# Shaping an antibody Fv against an eIF4G3-like protein

The target is a eukaryotic translation initiation factor 4 gamma 3-like protein from a bony vertebrate, possibly a single domain of it.

Target sequence: MADSSSFRVDTAVIKQRVPILLKYLDSDTEKELQALYALQASIVKLDQPPNLLRMFFDCLYDEEVISEDAFYKWESSKDPAEQNGKGVALKSVTAFFTWLREAEEESEDN

Starting Fv: VH: EVQLVESGGGLVQPGGSLRLSCAASGFIISYFEMHWVRQAPGKGLEWVASIETVSGSTSYADSVKGRFTISADTSKNTAYLQMNSLRAEDTAVYYCARYVRLALQYWGQGTLVTVSS VL: DIQMTQSPSSLSASVGDRVTITCRASQSIDQFLAWYQQKPGKAPKLLIYSADKLQSGVPSRFSGSRSGTDFTLTISSLQPEDFATYYCQQLYSTPLTFGQGTKVEIK

The predicted pose of the binder on its target:
């Protein structure tokens, strides 16, 4: 896709910030979940660019900033305070969660 | 058990048309980006086209722009590549692939298109 | 368009050798690079995504690394089944260009 108006995630910036993010989140699933909610709200404010949330999820997972448990909690959450934009958000990251489940099934093989 | 099966390849004359199909199983294609990549005999890989399911956006290599159209039919879980105004240099094995996590993760077996008079 | 210059174009090595293949991008592509293996008559198979992440089911002898715009695929101990052609691909911006390939032959 060539789209000069598309938003993009700069992984170099996220990598530079990983130590600070990890300190801030303290490997706490609830803090990680709150970070995902903040990201969701930020994406709504940007009028939900179609690929942006997925790009953040990919990067946050690859850099181990957010745990699988936190991603799954965000996916399943029914918290009424955090439902703004959740439907569009879920649709935009369905591929990420499908991949995550496929990878887990392969590693738990038997 | 993700599978992608291409079909529709064959021999066609220059200026002709062909429609390739990529039937997917084990996942719902409308949630993923689908890509076509081709490989001319004895040559390397060339990216051809993509469709982003979330946005509905399509993108094409300059060499095929205006002649090829990528599409998807959710009810058949199938992606398509409509190829018009075919040229000899379009001769290749055409692969469809599922894009996820910044890579073409799963590939079909390919279907051969030969453009020859 | 972003050009991916892959080297060497071919190499021969013995079983057990450490093999290194390099791709250079014509501009910054961040971590958005994948490595593929293709055996004769077969579709490409993903080995490495995001420059250095090993795809599920790929043997751990394969690894990827990045230094600026230089990307490296390493096979730590070459096996007979690693006879293949290897391609890099940038996934930073369309067109999503491939390197020209590196043919690895086992002595």

The site is mostly helical, spanning Arg54 to Glu63 and Lys91 to Glu106, with further surface near the N-terminus and at the Pro50–Asn51 loop. Numbering is sequential along each chain. Binder residues are marked VH or VL, and unmarked residues are the target's.

Every structure here is computed, and every effect reflects a model's assessment of the interface, not a measurement. Each design is compared with the parent, the best design so far.

## Design 1

Problem: VH Val100 rests against Ala95 and Trp99, VL Tyr49 also meets Trp99, and VH Ser59 has no steady partner. What do VH Ser59→Tyr, VH Val100→Pro and VL Tyr49→Phe do?

Solution: The design ranks lower, and the parent stays. The model cannot place it reliably, but proline may distort CDR-H3 where it covers a hydrophobic patch.

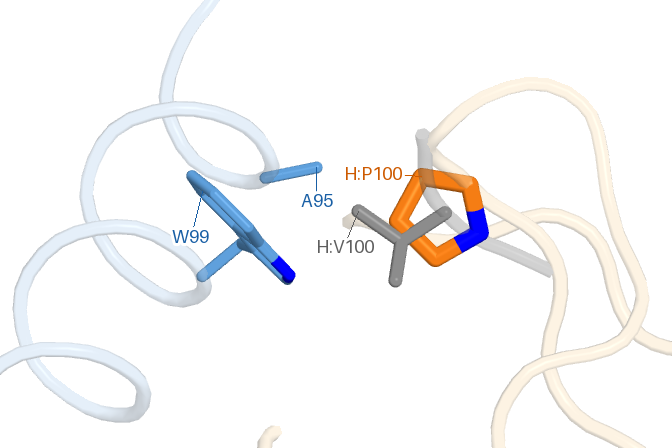
VH Val100→Pro beside Ala95 and Trp99, with the old side chain gray, the new one orange and target residues blue. Throughout, dashed lines are the polar contacts of just the one model drawn; the text counts only contacts that most of the models share.

## Design 2

Problem: VH Gln105 grazes Trp99 and Glu102, while VL Thr94 lies against Ala2. How do VH Gln105→Val and VL Thr94→Met fare?

Solution: This is a poorer predicted binder and is dropped. Its pose is uncertain, so contacts cannot tell us which lost polar group, if either, matters.

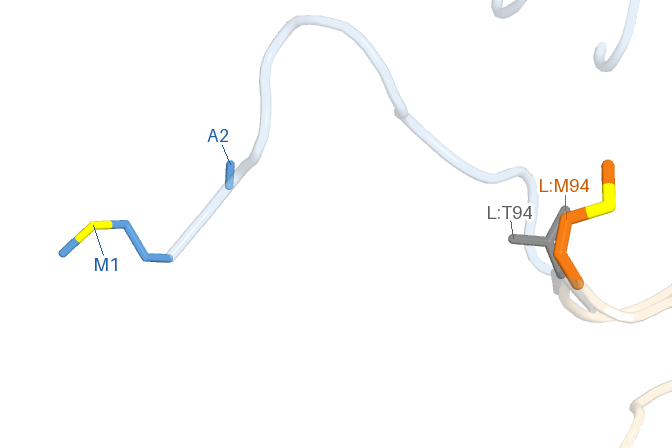
VL Thr94→Met beside Met1 and Ala2.

## Design 3

Problem: VL Ser56 brushes Ala103 and Glu106. What follows from VL Ser56→Asn?

Solution: It ranks about level with the parent, which stays. Asparagine only skims Glu106, so this polar swap at the rim probably has little to gain or lose.

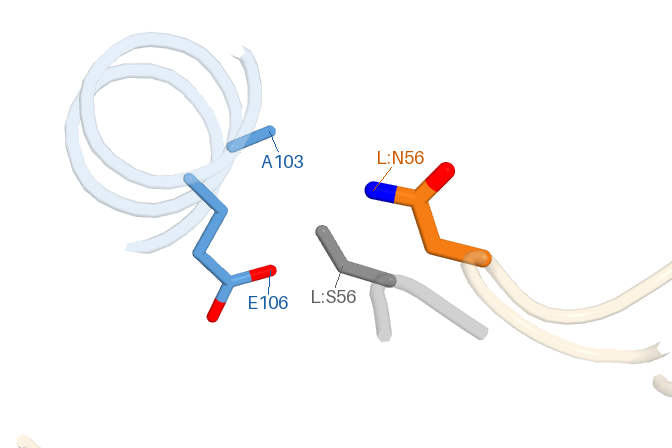
VL Ser56→Asn beside Ala103 and Glu106.

## Design 4

Problem: VL Asp30 packs against and hydrogen-bonds to Thr11, close to the like-charged Asp10. VL Pro95 makes no lasting contact. What about VL Asp30→Phe with VL Pro95→Ser?

Solution: The pair is far less likely to bind, by the model, and is discarded. No dependable pose emerges. The rigid ring may fit badly, or CDR-L3 may need proline to hold its shape.

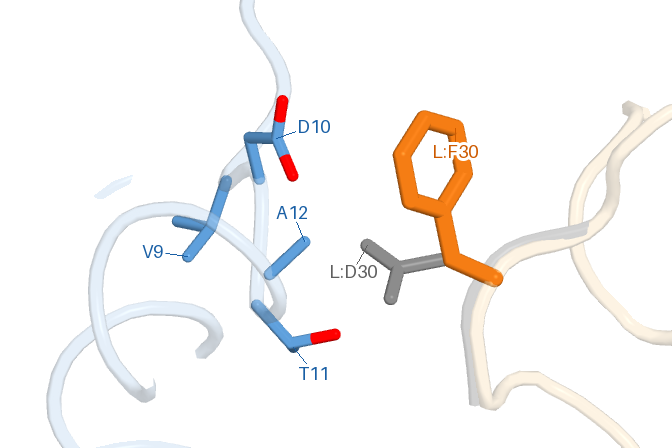
VL Asp30→Phe, laid onto the parent's pose, beside Val9, Asp10, Thr11 and Ala12.

## Design 5

Problem: VH Arg101 forms salt bridges with Asp58 and Asp62, bonds to the Asp58 backbone, and lies against Tyr61 and Trp99. VH Ser57 and VL Leu91 lack steady partners. What comes of VH Ser57→Phe, VH Arg101→His and VL Leu91→His?

Solution: The design ranks higher and becomes the parent. VH His101 hydrogen-bonds to both aspartates and nestles against Phe96 and Trp99, while the other new residues make no steady contact. VL Tyr49 gains a hydrogen bond to Asp62, and salt bridges join VL Asp52 to Lys15 and VL Lys53 to Glu63. A compact polar ring may suit this acidic, aromatic pocket, though the mutations share the credit.

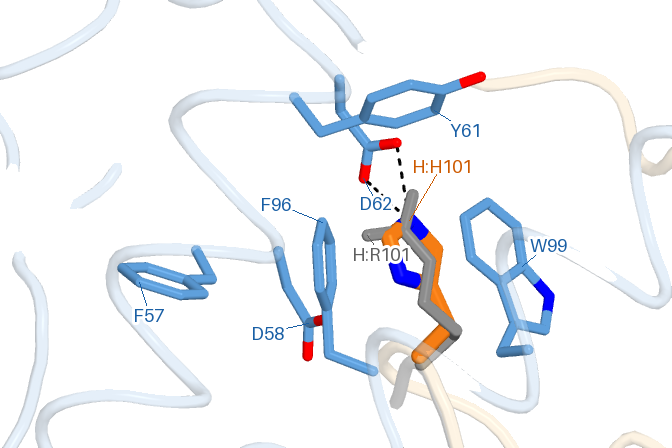
VH Arg101→His among the target's Phe57, Asp58, Tyr61, Asp62, Phe96 and Trp99.

## Design 6

Problem: VH Glu52 hydrogen-bonds to Ser4 and Asn51, and VL Leu96 has no regular contact. What do VH Glu52→Asp and VL Leu96→Trp bring?

Solution: We expect a stronger binder, and both mutations carry forward. VH Asp52 merely grazes Arg54, and VL Trp96 finds no steady partner. VL Phe32 gains packing against Met55, while VL Asp30, VL Gln31 and VL Lys53 lose some. These contacts do not explain the gain.

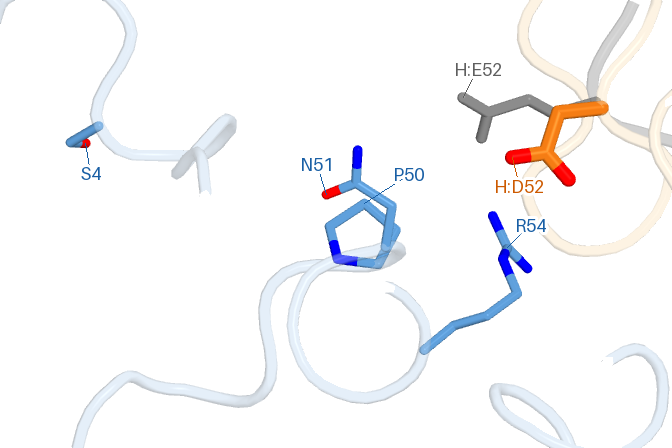
VH Glu52→Asp beside Ser4, Pro50, Asn51 and Arg54.

## Design 7

Problem: VH Tyr31 leans on Thr94, VH Arg98 pairs with Glu102, and VL Ser56 skims Glu106. How do VH Tyr31→Leu, VH Arg98→His and VL Ser56→Glu fare?

Solution: The design ranks far lower and is set aside. Its placement is unreliable, but removing a positive charge and adding a negative one plausibly suits this acidic helix poorly.

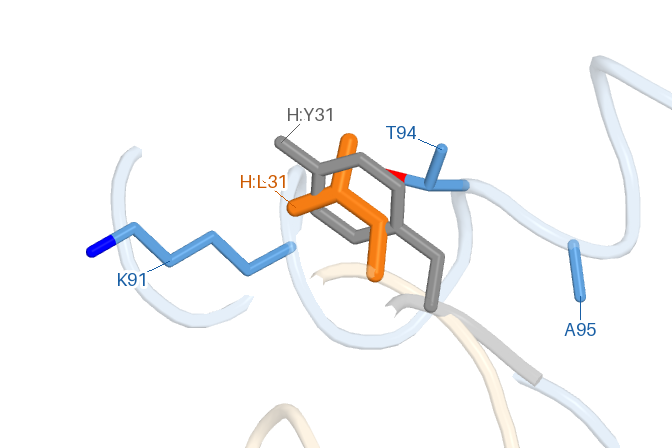
VH Tyr31→Leu beside Lys91, Thr94 and Ala95.

## Design 8

Problem: VH Leu102 brushes Asp58 and Asp62, VL Asp30 hydrogen-bonds to Thr11 near Asp10, and VL Asp52 pairs with Lys15. What follows from VH Leu102→Met, VL Asp30→Asn and VL Asp52→Asn?

Solution: Predicted binding is about unchanged, so the parent stays. The new side chains touch the target only lightly. Relief of repulsion from Asp10, with added packing by VH Tyr31 and VH His101, may offset the lost bonds.

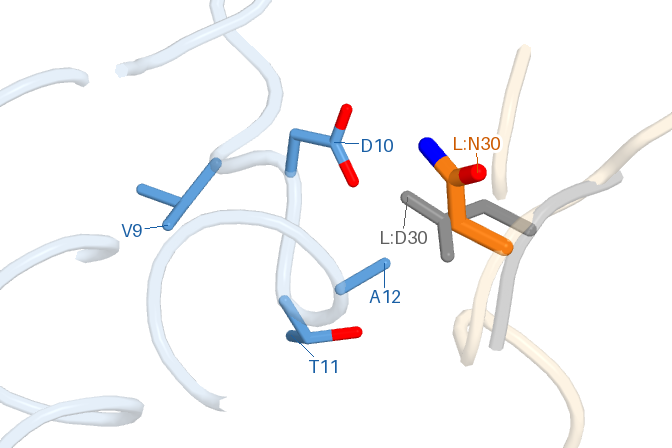
VL Asp30→Asn beside Val9, Asp10, Thr11 and Ala12.

## Design 9

Problem: VL Gln31 sits against Thr11. What does VL Gln31→Asp do?

Solution: The design is about as likely to bind, by the model, and is not kept. VL Asp31 hydrogen-bonds to Thr11 and pairs with Lys15, but VL Asp52 loses that same lysine. The salt bridge seems simply to change hands.

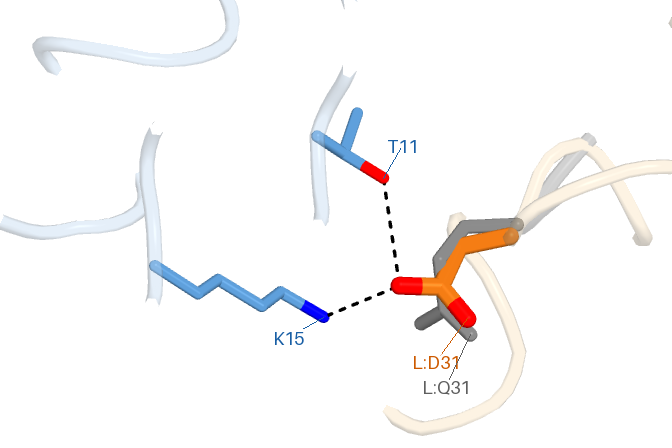
VL Gln31→Asp beside Thr11 and Lys15.

## Design 10

Problem: VH Phe32 covers Ala95 and Thr98, VH Gln105 hydrogen-bonds to Trp99, and VL Asp30 still bonds to Thr11 near Asp10. What about VH Phe32→Gln, VH Gln105→Arg and VL Asp30→Met?

Solution: This better predicted binder becomes the parent. VH Gln32 stays against Ala95 and hydrogen-bonds to Thr98, VL Met30 lies along Arg8 and Asp10, and VH Arg105 just reaches Trp99. VH Asp52 also gains a salt bridge with Arg54. Matching a hydroxyl with an amide and replacing a repelled charge with flexible packing could both help, but neither is tested alone.

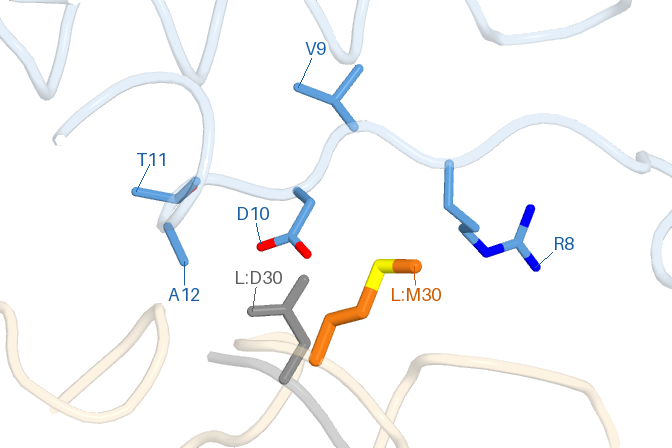
VL Asp30→Met beside Arg8, Val9, Asp10, Thr11 and Ala12.

## Design 11

Problem: VH Tyr31 rests on Lys91 and Thr94, VL Ser93 grazes Arg8, and VL Thr94 now lacks a steady partner. What comes of VH Tyr31→Trp, VL Ser93→Thr and VL Thr94→Ile?

Solution: The design is predicted to bind more weakly and is dropped. Each position keeps the contacts it had, so the extra bulk finds no new partner and the loss is unexplained.

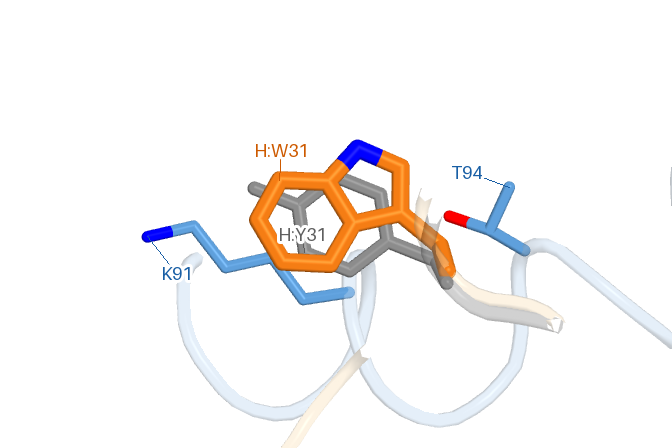
VH Tyr31→Trp beside Lys91 and Thr94.

## Design 12

Problem: VH Gln32 meets Ala95 and Thr98, VL Gln31 now hydrogen-bonds to Val9 and Thr11, and VL Lys53 pairs with Glu63 near Lys15. What do VH Gln32→Leu, VL Gln31→Tyr and VL Lys53→Glu do?

Solution: A much weaker binder is expected, and the parent stays. The model settles on no trustworthy pose. Likely costs are the amides' hydrogen bonds and a reversed charge facing Glu63.

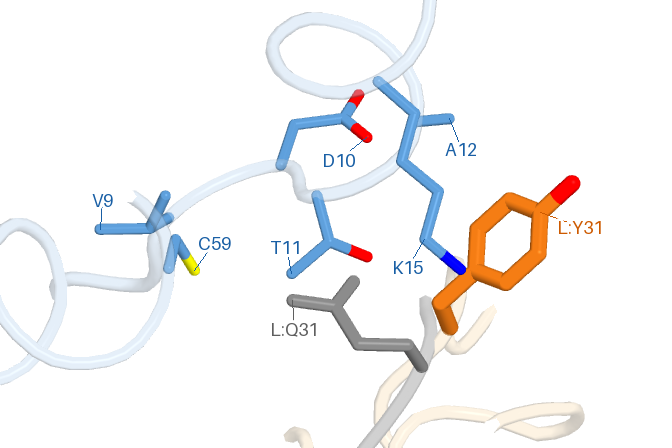
VL Gln31→Tyr beside Val9, Asp10, Thr11, Ala12, Lys15 and Cys59.

## Design 13

Problem: VH His101 hydrogen-bonds to Asp58 and Asp62 beside Trp99, and VL Gln31 holds Val9 and Thr11. How do VH His101→Met and VL Gln31→Asp fare?

Solution: They rank far lower and are discarded. VH Met101 fits against Asp58, Tyr61, Phe96 and Trp99 but bonds to neither aspartate. VL Asp31 again engages Thr11 and Lys15. That mutation was neutral in an earlier parent, so losing histidine's hydrogen bonds is the likelier cause.

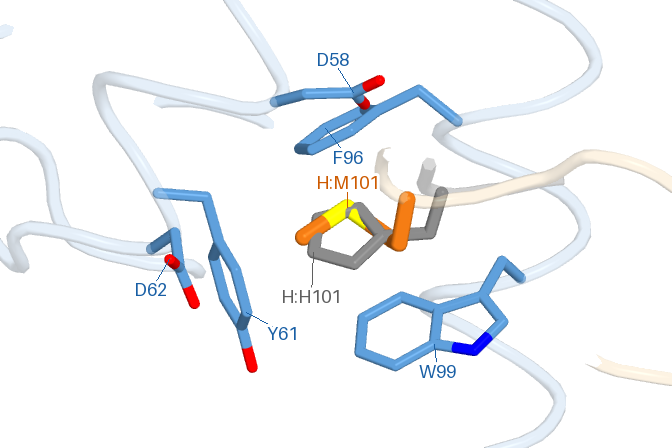
VH His101→Met among Asp58, Tyr61, Asp62, Phe96 and Trp99.

## Design 14

Problem: VH Thr53 has no steady contact with the target. What follows from VH Thr53→Gln?

Solution: The design is predicted to bind more tightly and becomes the parent. Glutamine has no steady contact either. VH Phe57 moves from Met1 to Asp3, the VL His91 backbone bonds to Arg8, and VH Asp52 loses its bridge to Arg54. The benefit is probably indirect, perhaps through the shape of CDR-H2.

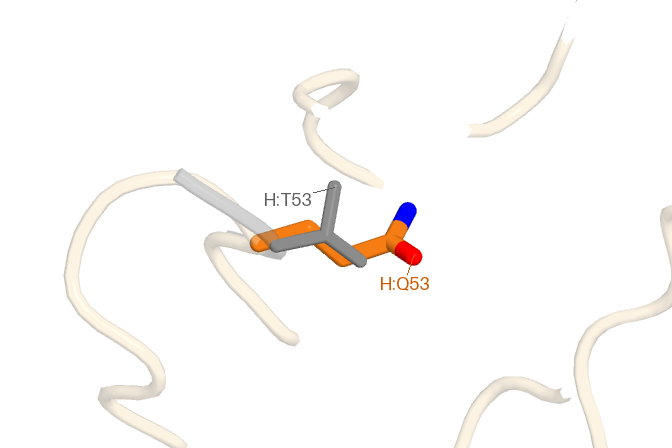
VH Thr53→Gln, with no target residue near enough to draw.

## Design 15

Problem: VH His101 bonds to Asp58 and Asp62, VL Asp52 pairs with Lys15, and VL Ser93 brushes Ser5. What do VH His101→Tyr, VL Asp52→Gln and VL Ser93→Gly bring?

Solution: This far poorer predicted binder is not kept. VH Tyr101 packs into the pocket and hydrogen-bonds to Asp62 but not Asp58, while the new VL residues have no steady partners. Design 8 tolerated losing the Lys15 bridge, so suspicion falls on the larger ring or on glycine loosening CDR-L3.

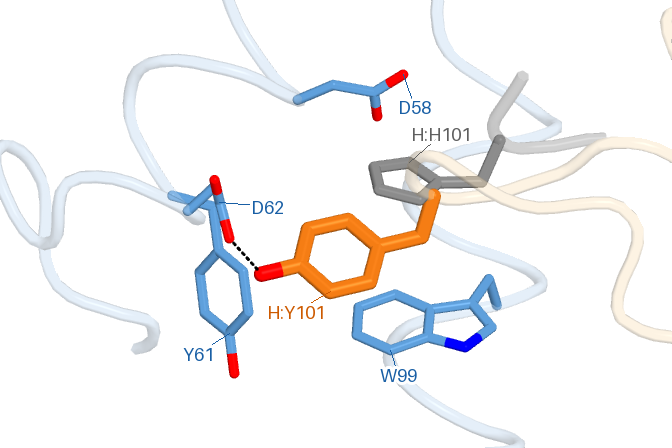
VH His101→Tyr among Asp58, Tyr61, Asp62 and Trp99.

## What the target wants

Design 14 is the overall best and ranks far higher than the start, with a confidently modelled interface. It carries VH Gln32, Asp52, Gln53, Phe57, His101 and Arg105, plus VL Met30, His91 and Trp96.

Final Fv: VH: EVQLVESGGGLVQPGGSLRLSCAASGFIISYQEMHWVRQAPGKGLEWVASIDQVSGFTSYADSVKGRFTISADTSKNTAYLQMNSLRAEDTAVYYCARYVHLALRYWGQGTLVTVSS VL: DIQMTQSPSSLSASVGDRVTITCRASQSIMQFLAWYQQKPGKAPKLLIYSADKLQSGVPSRFSGSRSGTDFTLTISSLQPEDFATYYCQQHYSTPWTFGQGTKVEIK

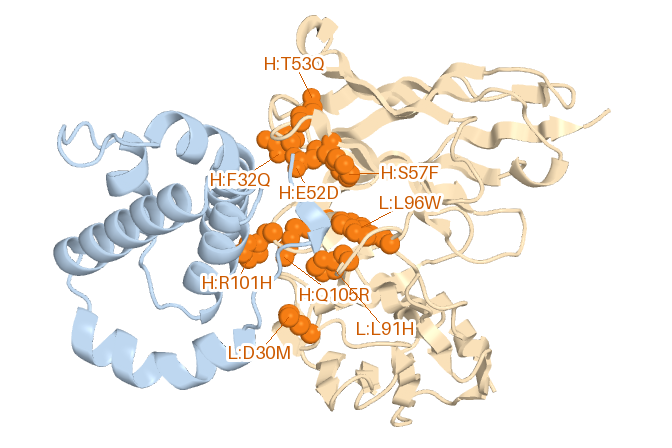
The final complex, with the target pale blue, the binder pale orange and side chains that differ from the start as orange spheres.

At the center, the predictions favor histidine at VH 101, bonding to both Asp58 and Asp62, beside a small hydrophobic VH Val100 over Ala95 and Trp99. Along that tryptophan's helix, they favor VH Tyr31 against Lys91 and Thr94, and an amide at VH 32 for Thr98. Opposite charges line the edges: VH Arg98 meets Glu102, VH Glu33 meets Arg54, VL Lys53 meets Glu63, and VL Asp52 meets Lys15.

Near the target's N-terminus, the favored design offers flexible, uncharged VL Met30, hydrogen-bonding VL Gln31, and aromatic VL Phe32 and VL Tyr92 against Arg8. VH Gln53 shows that a position without contacts can also matter.

The predictions discourage methionine or tyrosine at VH 101, proline at VH 100, phenylalanine at VL 30, and losing the positive charges facing Glu63 and Glu102. These warnings all come from combined mutations, so each remains an inference.